A phenylalanine on a helix of the target, a DUF4062 domain-containing protein from Bacteroidota, marked the middle of the site for a 70-residue minibinder. Around it lay hydrophobic side chains, charged residues and a partly polar loop. The structures and binding outcomes described here are computational estimates, and none has been measured.

Target sequence: MGKKRLKIMVSSTVSGNEYILDQIAAILRQKFKYDVIMSKKGSVYVPIDCTEDKEKACLKAVEDCDMFLGIIFPRYGSGITHKEFLEAKRLNRPRLFMVHERIEFLRKLFHPYLFDGQNRRTDFEIKENSVLDSIKVVDMYYDVSNNWIHSFSNEGELLSFIEQQYKDHQRRIKELQNQKA

Starting binder sequence: MRKELYNEFFKLAKEAPKVKDQDFVLGYVEDVFKFLDEAEEKGLSDKEIYKKALEFVEKEREKLKKLLRQ

Modelled complex:
């Protein structure tokens, strides 16, 4: 009986992050033997090509995955990543979220401008600039802040935590399999 | 040390709610991220970054003081 490969959806904004996303996919595919689904084209296989609706194809990938890894870089992008995060929560997929420490800083700094008590304000807007394309990147963090989130300061920490997390996951699976024997 | 670093950046932001100028807040974010980008480009350790961040924050505090005097 062959071992079924687990599918992991890696969800993040891609522009400017292609190299680190390639490294993540390589670890997940080569070390852990996962079937990796990403929206990135080029260096890692993009699992989604929908001639009619890229959004539907991305959300279908979330539905089809066994595990979900969401990564918040300091860029919101088109908003497809944000919808993938919400879909993973809606479908209650086993999920891990990681956030760049800059976004955690933005959340703290912008909180009094974004909220009046529990009410989300609409009078704070930003213009796109070289370091922040949309305030919605902070909203994306808020939307997943009730999940287990790990912050990272650099690409090395991001890679190290991913490797440790999925090494621990595989160990737990082996232990459960041995206990059934 | 990174948590302590960001706490220093955030100390100044506690004063910013008294200022309704969104351009100051956005400019401060730009300055913080540029400072961090330059430190990373130079290969500075977290300890070195923290020492320089204390000077950086004081410079940004002077900008805020000038704005509040208007």
């Amino acid at each position: 009986m062959g071992k079924k490969r687990l599918k992991i959806m890696v969800s993040s904004t891609v522009s400017g992050n292609e190299y680190i996303l390639d490294q993540i996919a390589a670890i997940l595919r080569q070390k852990f033997k996962y079937d990796v689904i990403m929206s990135k084209k080029g260096s890692v296989y993009v699992p989604i090509d929908c001639t009619e609706d890229k959004e539907k194809a991305c959300l279908k990938a979330v539905e089809d995955c066994d595990m979900f890894l969401g990564i918040i870089f300091p860029r919101y992008g088109s908003g497809i990543t944000h919808k993938e995060f919400l879909e993973a929560k809606r479908l209650n997929r086993p999920r891990l979220f990681m956030v760049h420490e800059r976004i955690e800083f933005l959340r703290k700094l912008f909180h009094p401008y974004l909220f009046d008590g529990q009410n989300r304000r609409t009078d704070f807007e930003i213009k796109e600039n070289s370091v922040l394309d949309s305030i919605k990147v902070v909203d994306m963090y808020y939307d997943v802040s009730n999940n287990w989130i790990h912050s990272f300061s650099n690409e090395g920490e991001l890679l190290s935590f991913i490797e440790q997390q999925y090494k621990d996951h595989q160990r737990r699976i082996k232990e459960l399999q041995n206990q059934k024997a | 040390m990174r948590k302590e670093l960001y706490n220093e950046f955030f100390k100044l932001a506690k004063e910013a709610p008294k200022v309704k100028d969104q351009d100051f807040v956005l400019g401060y974010v730009e300055d913080v991220f540029k400072f961090l980008d330059e430190a990373e480009e130079k290969g500075l350790s977290d300890k070195e970054i923290y020492k320089k961040a204390l000077e950086f924050v004081e410079k940004e505090r002077e900008k805020l003081k000038k704005l509040l005097r208007q």

Below, residues numbered above 100 belong to the target, and the rest to the binder. The binder's first helix lay against Glu101, Phe105, Lys108 and Leu109, while its second stretched from Tyr113 and Phe124 to Arg102. Each step altered the baseline, the best design so far.

The first step put glutamate in place of Gln22, isoleucine in place of Val25 and tyrosine in place of Phe33. The modelled interface deteriorated sharply. Glu22 added contact with Tyr113, and Ile25 kept valine's partners. Tyr33 hydrogen-bonded to the backbone of Arg102 but lost Phe105. A hydroxyl may suit this largely nonpolar spot poorly, although the three mutations could not be judged separately.

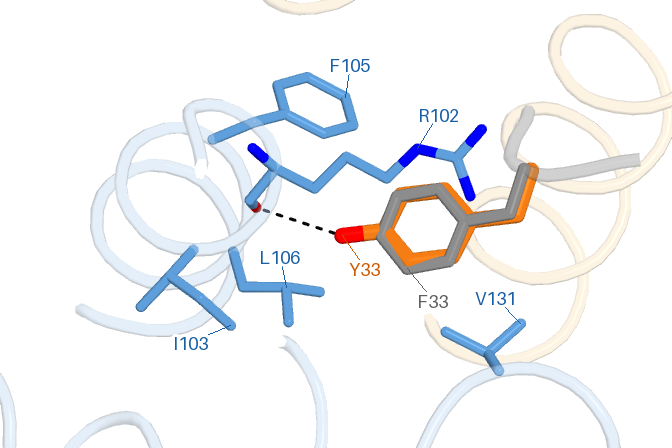
Tyrosine in place of Phe33 near Arg102, Phe105, Leu106 and Val131, with the old side chain gray, the new one orange and target residues blue. In every panel, a dashed line is a polar contact in that particular model; the text goes by what most predictions agree on, which may be fewer bonds.

Methionine in place of both Tyr6 and Leu26, with arginine in place of Glu30, was predicted to be damaging. Met6 preserved the packing but lost tyrosine's hydrogen bond to Glu101, and Met26 reached Phe110 as well as Ile126. Arg30 touched only Val131, giving up glutamate's hydrogen bond to Asn129. The lost polar contacts may have outweighed the added packing.

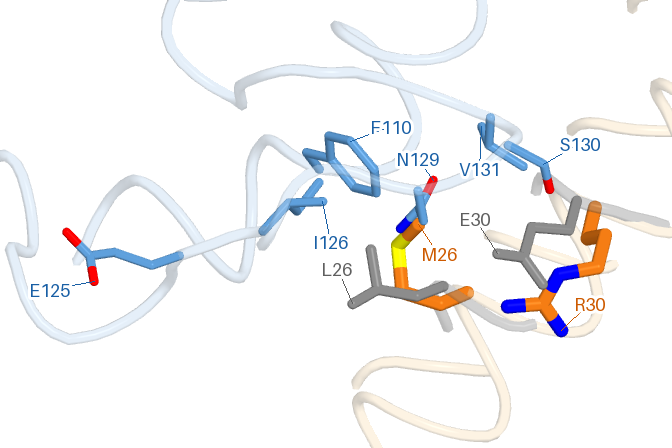
Methionine in place of Leu26 and arginine in place of Glu30, near Phe110, Ile126, Asn129 and Val131.

Next came leucine in place of Phe9, isoleucine in place of Phe10 and methionine in place of Phe33. The modelled interface deteriorated severely, and no reliable binding arrangement emerged. Phe9 and Phe33 had flanked Phe105, while Phe10 had covered Lys108 and Leu109. Removing three rings at once probably cost too much nonpolar surface.

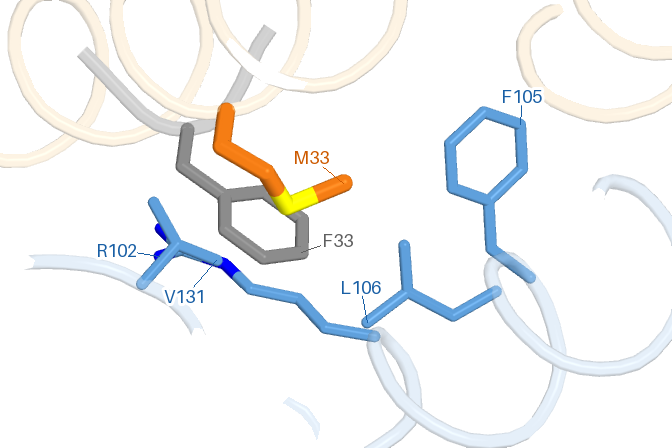
Methionine in place of Phe33, with Arg102, Phe105, Leu106 and Val131.

Glycine in place of Phe33, on its own, was predicted to be highly damaging. The binder again could not be placed with confidence. The ring had spanned Arg102, Phe105, Leu106 and Val131, suggesting that it anchored the second helix. Glycine both vacates that space and tends to destabilize helices.

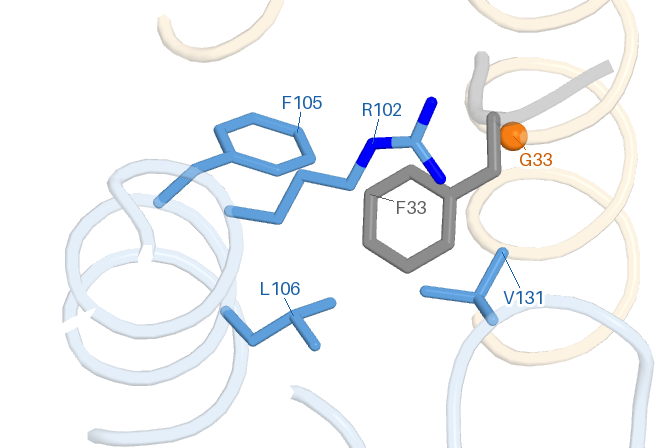
Glycine in place of Phe33, with Arg102, Phe105, Leu106 and Val131.

With glutamate in place of both Tyr28 and Val29, and alanine in place of Leu36, the modelled interface deteriorated greatly. Its geometry became uncertain. Tyr28 and Leu36 had only grazed the target, whereas Val29 had rested against Leu106 and Phe110. Burying a charge there was the likeliest problem, though it was not tested alone.

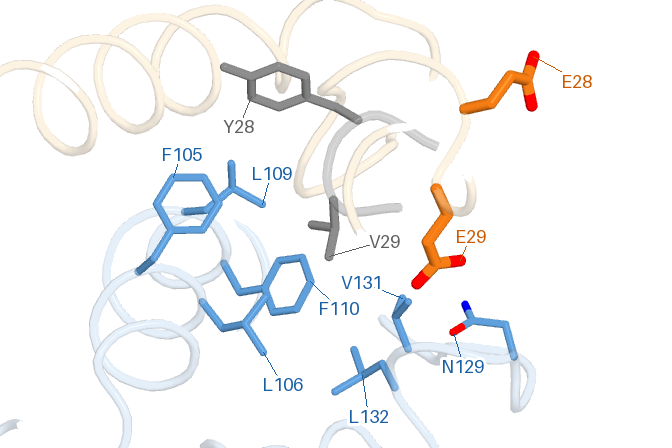
Glutamate in place of Val29 and Tyr28, overlaid on the earlier design's pose near Phe105, Leu106, Leu109 and Phe110.

Histidine in place of Arg2 was predicted to be damaging. Arginine's salt bridge with Glu101 became a hydrogen bond, His2 touched Ser153, and Tyr6 lost its own bond to Glu101. Shorter and mostly uncharged, histidine was presumably a poorer partner for the carboxylate.

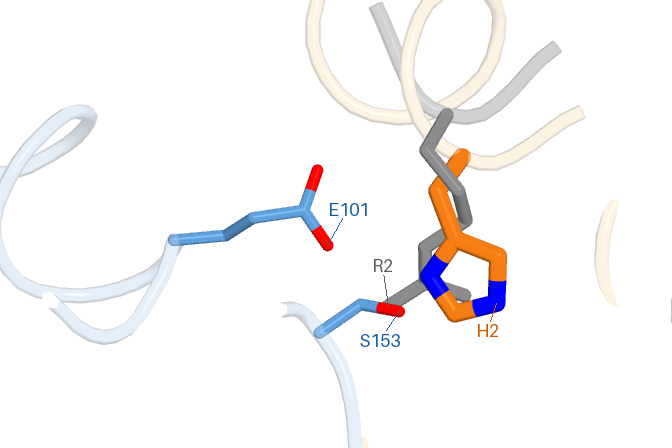
Histidine in place of Arg2, with Glu101 and Ser153.

The following step combined isoleucine in place of Tyr28, lysine in place of Glu30 and glycine in place of Leu36. The modelled interface deteriorated markedly. Ile28 and Gly36 remained peripheral, while Lys30 lay against Asn129 and Val131 without glutamate's hydrogen bond. Tyr6 also lost its bond to Glu101. Lysine, like arginine, cannot accept hydrogen bonds through its side chain, but a helix loosened by glycine could also have contributed.

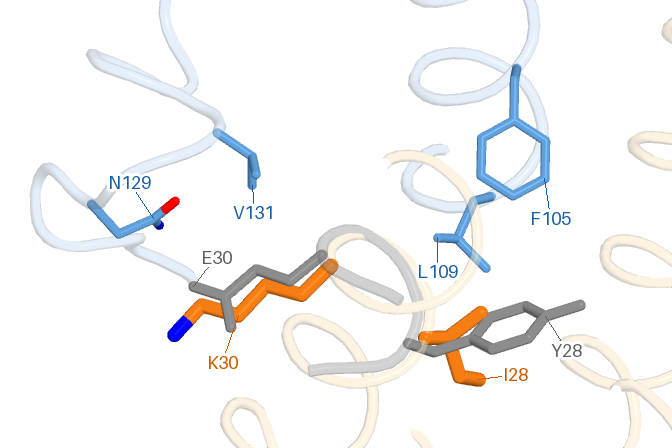
Lysine in place of Glu30 and isoleucine in place of Tyr28, with Phe105, Leu109, Asn129 and Val131.

Methionine in place of Leu26, aspartate in place of Phe33 and tyrosine in place of Asp37 were together predicted to be very damaging. Met26 again reached Phe110. Asp33 took over the salt bridge to Arg102 from position 37, where tyrosine found no lasting partner, but abandoned Phe105 and Leu106. Hydrogen bonds to Glu101 and Tyr113 also vanished. Relocating a salt bridge apparently could not repay these losses.

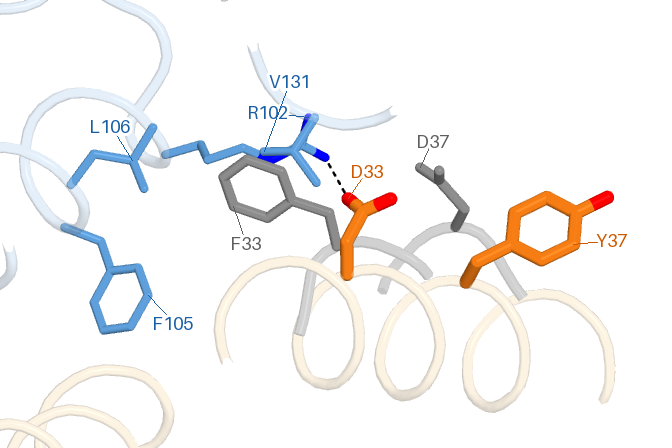
Aspartate in place of Phe33 and tyrosine in place of Asp37, with Arg102, Phe105, Leu106 and Val131.

With aspartate in place of Glu30, the modelled interface improved, and this design became the baseline. The shorter acid exchanged its hydrogen bond to Asn129 for two others, to Ser130 and the backbone of Val131. This closer engagement of the target's loop seemed to outweigh the loss of Val19's backbone bond to Tyr113.

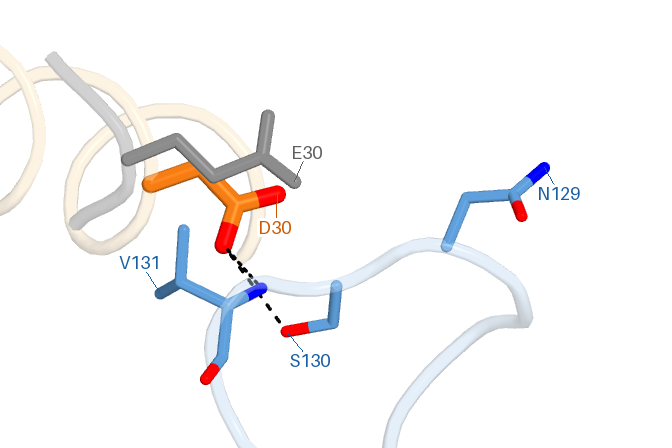
Aspartate in place of Glu30, with Asn129, Ser130 and Val131.

Asparagine in place of Ala16, glutamate in place of Gln22 and histidine in place of Val25 were predicted to be severely damaging. No dependable arrangement was found. Ala16 had just brushed Tyr113, Gln22 had lain against Tyr113 and Phe124, and Val25 had nestled among Leu109, Phe110 and Tyr113. A larger, polar histidine plausibly disrupted that hydrophobic cluster, though its companions may have shared the blame.

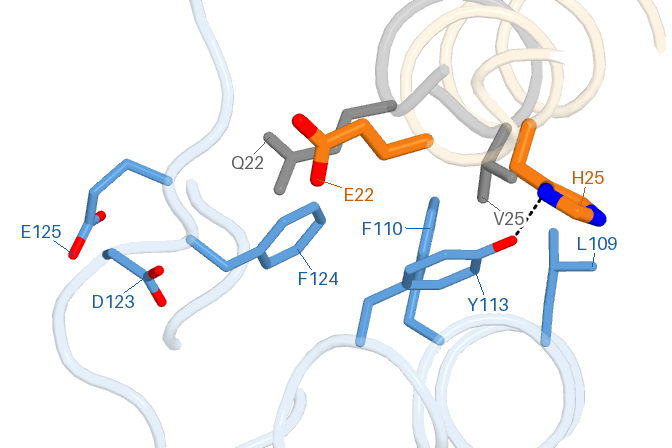
Histidine in place of Val25 and glutamate in place of Gln22, with Leu109, Phe110, Tyr113 and Phe124.

Phenylalanine in place of Tyr6 was predicted to be tolerated, with no clear gain, so the baseline kept tyrosine. The ring still packed against Glu101 and Phe105, although the hydrogen bond disappeared and Phe33 lost contact with Phe105. The hydroxyl therefore appeared dispensable.

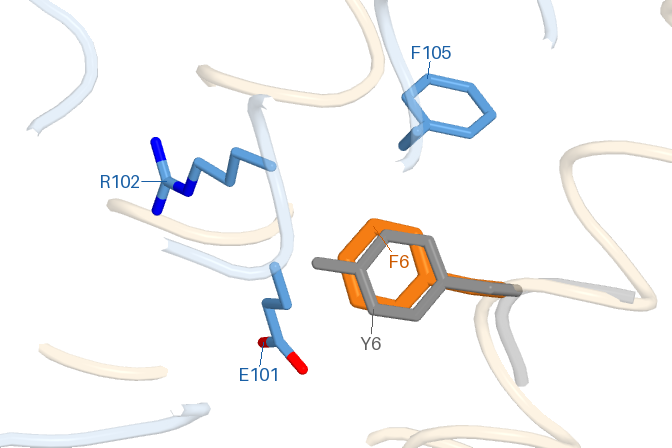
Phenylalanine in place of Tyr6, with Glu101, Arg102 and Phe105.

Leucine in place of Phe10, valine in place of Gln22 and glutamate in place of Asp30 were predicted to be advantageous, and all three were carried forward. Leu10 added Leu109 to its predecessor's contacts with Phe105 and Lys108. Val22 left Tyr113 but offered Phe124 a wholly nonpolar side chain. The restored Glu30 kept the hydrogen bond to Ser130, lost the one to Val131 and touched Asn129, to which Leu26 gained a backbone bond. A few packing contacts elsewhere lapsed. Since position 30 had simply reverted, the advance over the starting design lay with Leu10, Val22 or both.

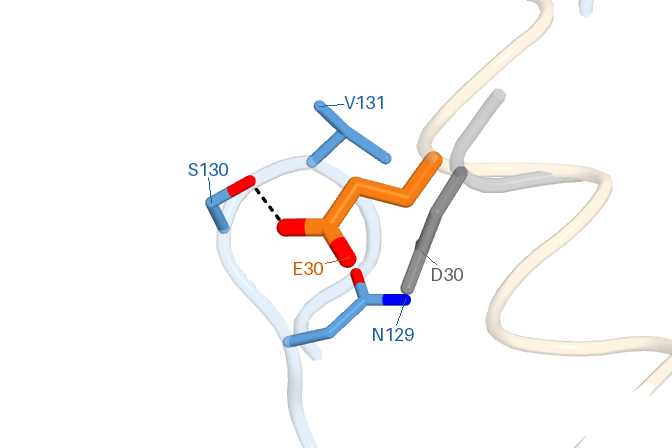
Glutamate in place of Asp30, with Asn129, Ser130 and Val131.

When isoleucine was put in place of Leu26, the modelled interface deteriorated. Ile26 still met Ile126 and touched Asn129, but the backbone hydrogen bond to Asn129 was gone. Branching close to the backbone may have spoiled the helix's fit against this loop.

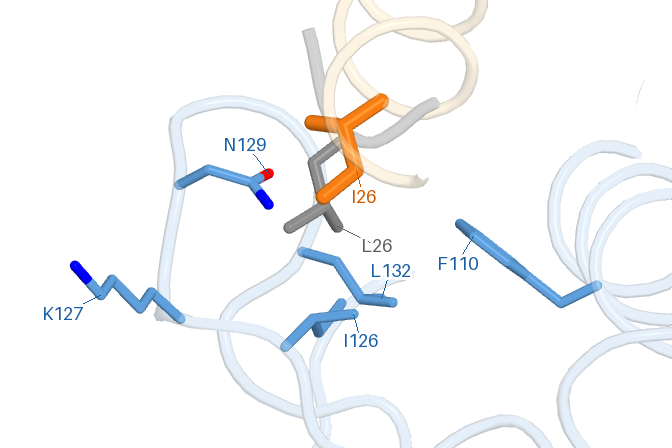
Isoleucine in place of Leu26, with Phe110, Ile126 and Asn129.

Leucine in place of Tyr6, isoleucine in place of Leu26 and glutamine in place of Leu36 were predicted to be strongly damaging. Gln36 gained a hydrogen bond to Arg102, and Ile26 reached Phe110 but again lacked the bond to Asn129. Val29 slipped off Phe110, and Glu101 lost both its contacts with position 6 and its salt bridge with Arg2. Releasing Glu101 probably compounded the cost of isoleucine.

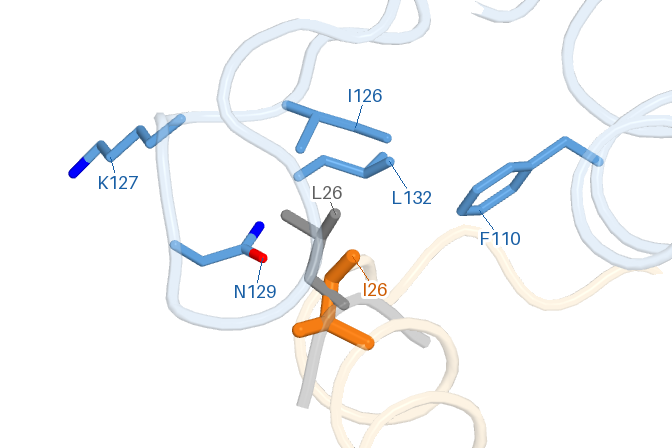
Isoleucine in place of Leu26, near Phe110, Ile126, Lys127 and Asn129.

The modelled interface deteriorated steeply with alanine in place of Pro17, isoleucine in place of Leu26 and tyrosine in place of Glu38. Ala17 packed against Tyr113, while position 38 still had no steady partner. Ile26 traded Ile126 and Asn129 for Phe110, which Val25 and Val29 both lost, and Val25 also left Tyr113. The second helix seemed to have shifted, although the contacts did not reveal why.

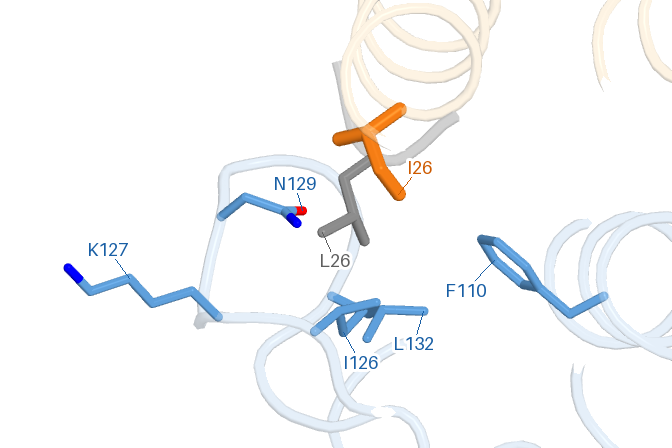
Isoleucine in place of Leu26, with Phe110, Ile126, Asn129 and Leu132.

Histidine in place of Arg2, isoleucine in place of Leu26 and glutamine in place of Leu36 were predicted to do heavy damage. His2 made no stable contact, Ile26 lacked the bond to Asn129, and Val29 exchanged Phe110 for Phe105 and Val131. Gln36 again bonded to Arg102, which apparently could not offset two mutations that had each been unfavorable alone.

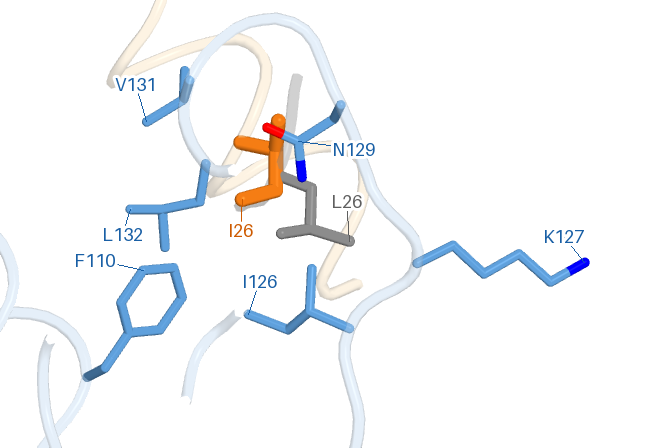
Isoleucine in place of Leu26, with Phe110, Ile126, Asn129 and Val131.

The best design overall thus differed from the start only by leucine in place of Phe10 and valine in place of Gln22. Its interface was confidently predicted and improved on the original.

Final binder sequence: MRKELYNEFLKLAKEAPKVKDVDFVLGYVEDVFKFLDEAEEKGLSDKEIYKKALEFVEKEREKLKKLLRQ

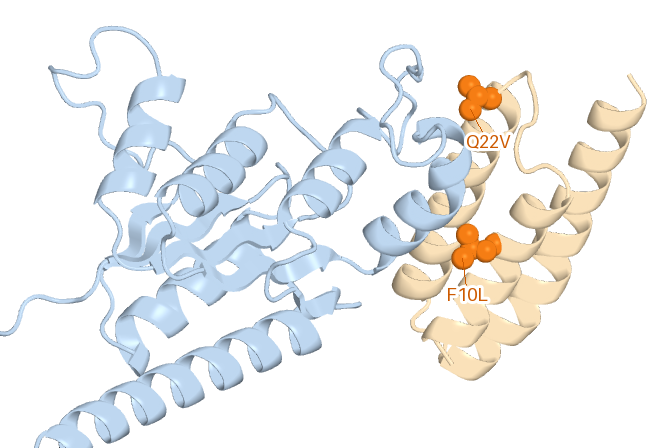
The final complex, with the target pale blue, the binder pale orange and side chains that differ from the start as orange spheres.

Against this target, the predictions favored a hydrophobic core with charged partners at its edges. Phe33 was the clearest anchor, joined around the target's Phe105 by Phe9, Leu10, Val32 and a ring at position 6, either tyrosine or phenylalanine. Compact nonpolar side chains, Val22, Val25 and Val29, suited the surface running from Phe124 to Leu106, and leucine was preferred to isoleucine at position 26. At the edges, the favored designs paired Arg2 with Glu101, Asp37 with Arg102, and an acid at position 30 with the loop around Ser130. The predictions argued against replacing Phe33 or trading Arg2 for histidine and, on the weaker evidence of combined mutations, against polar side chains at positions 25 and 29 or a positive charge at position 30.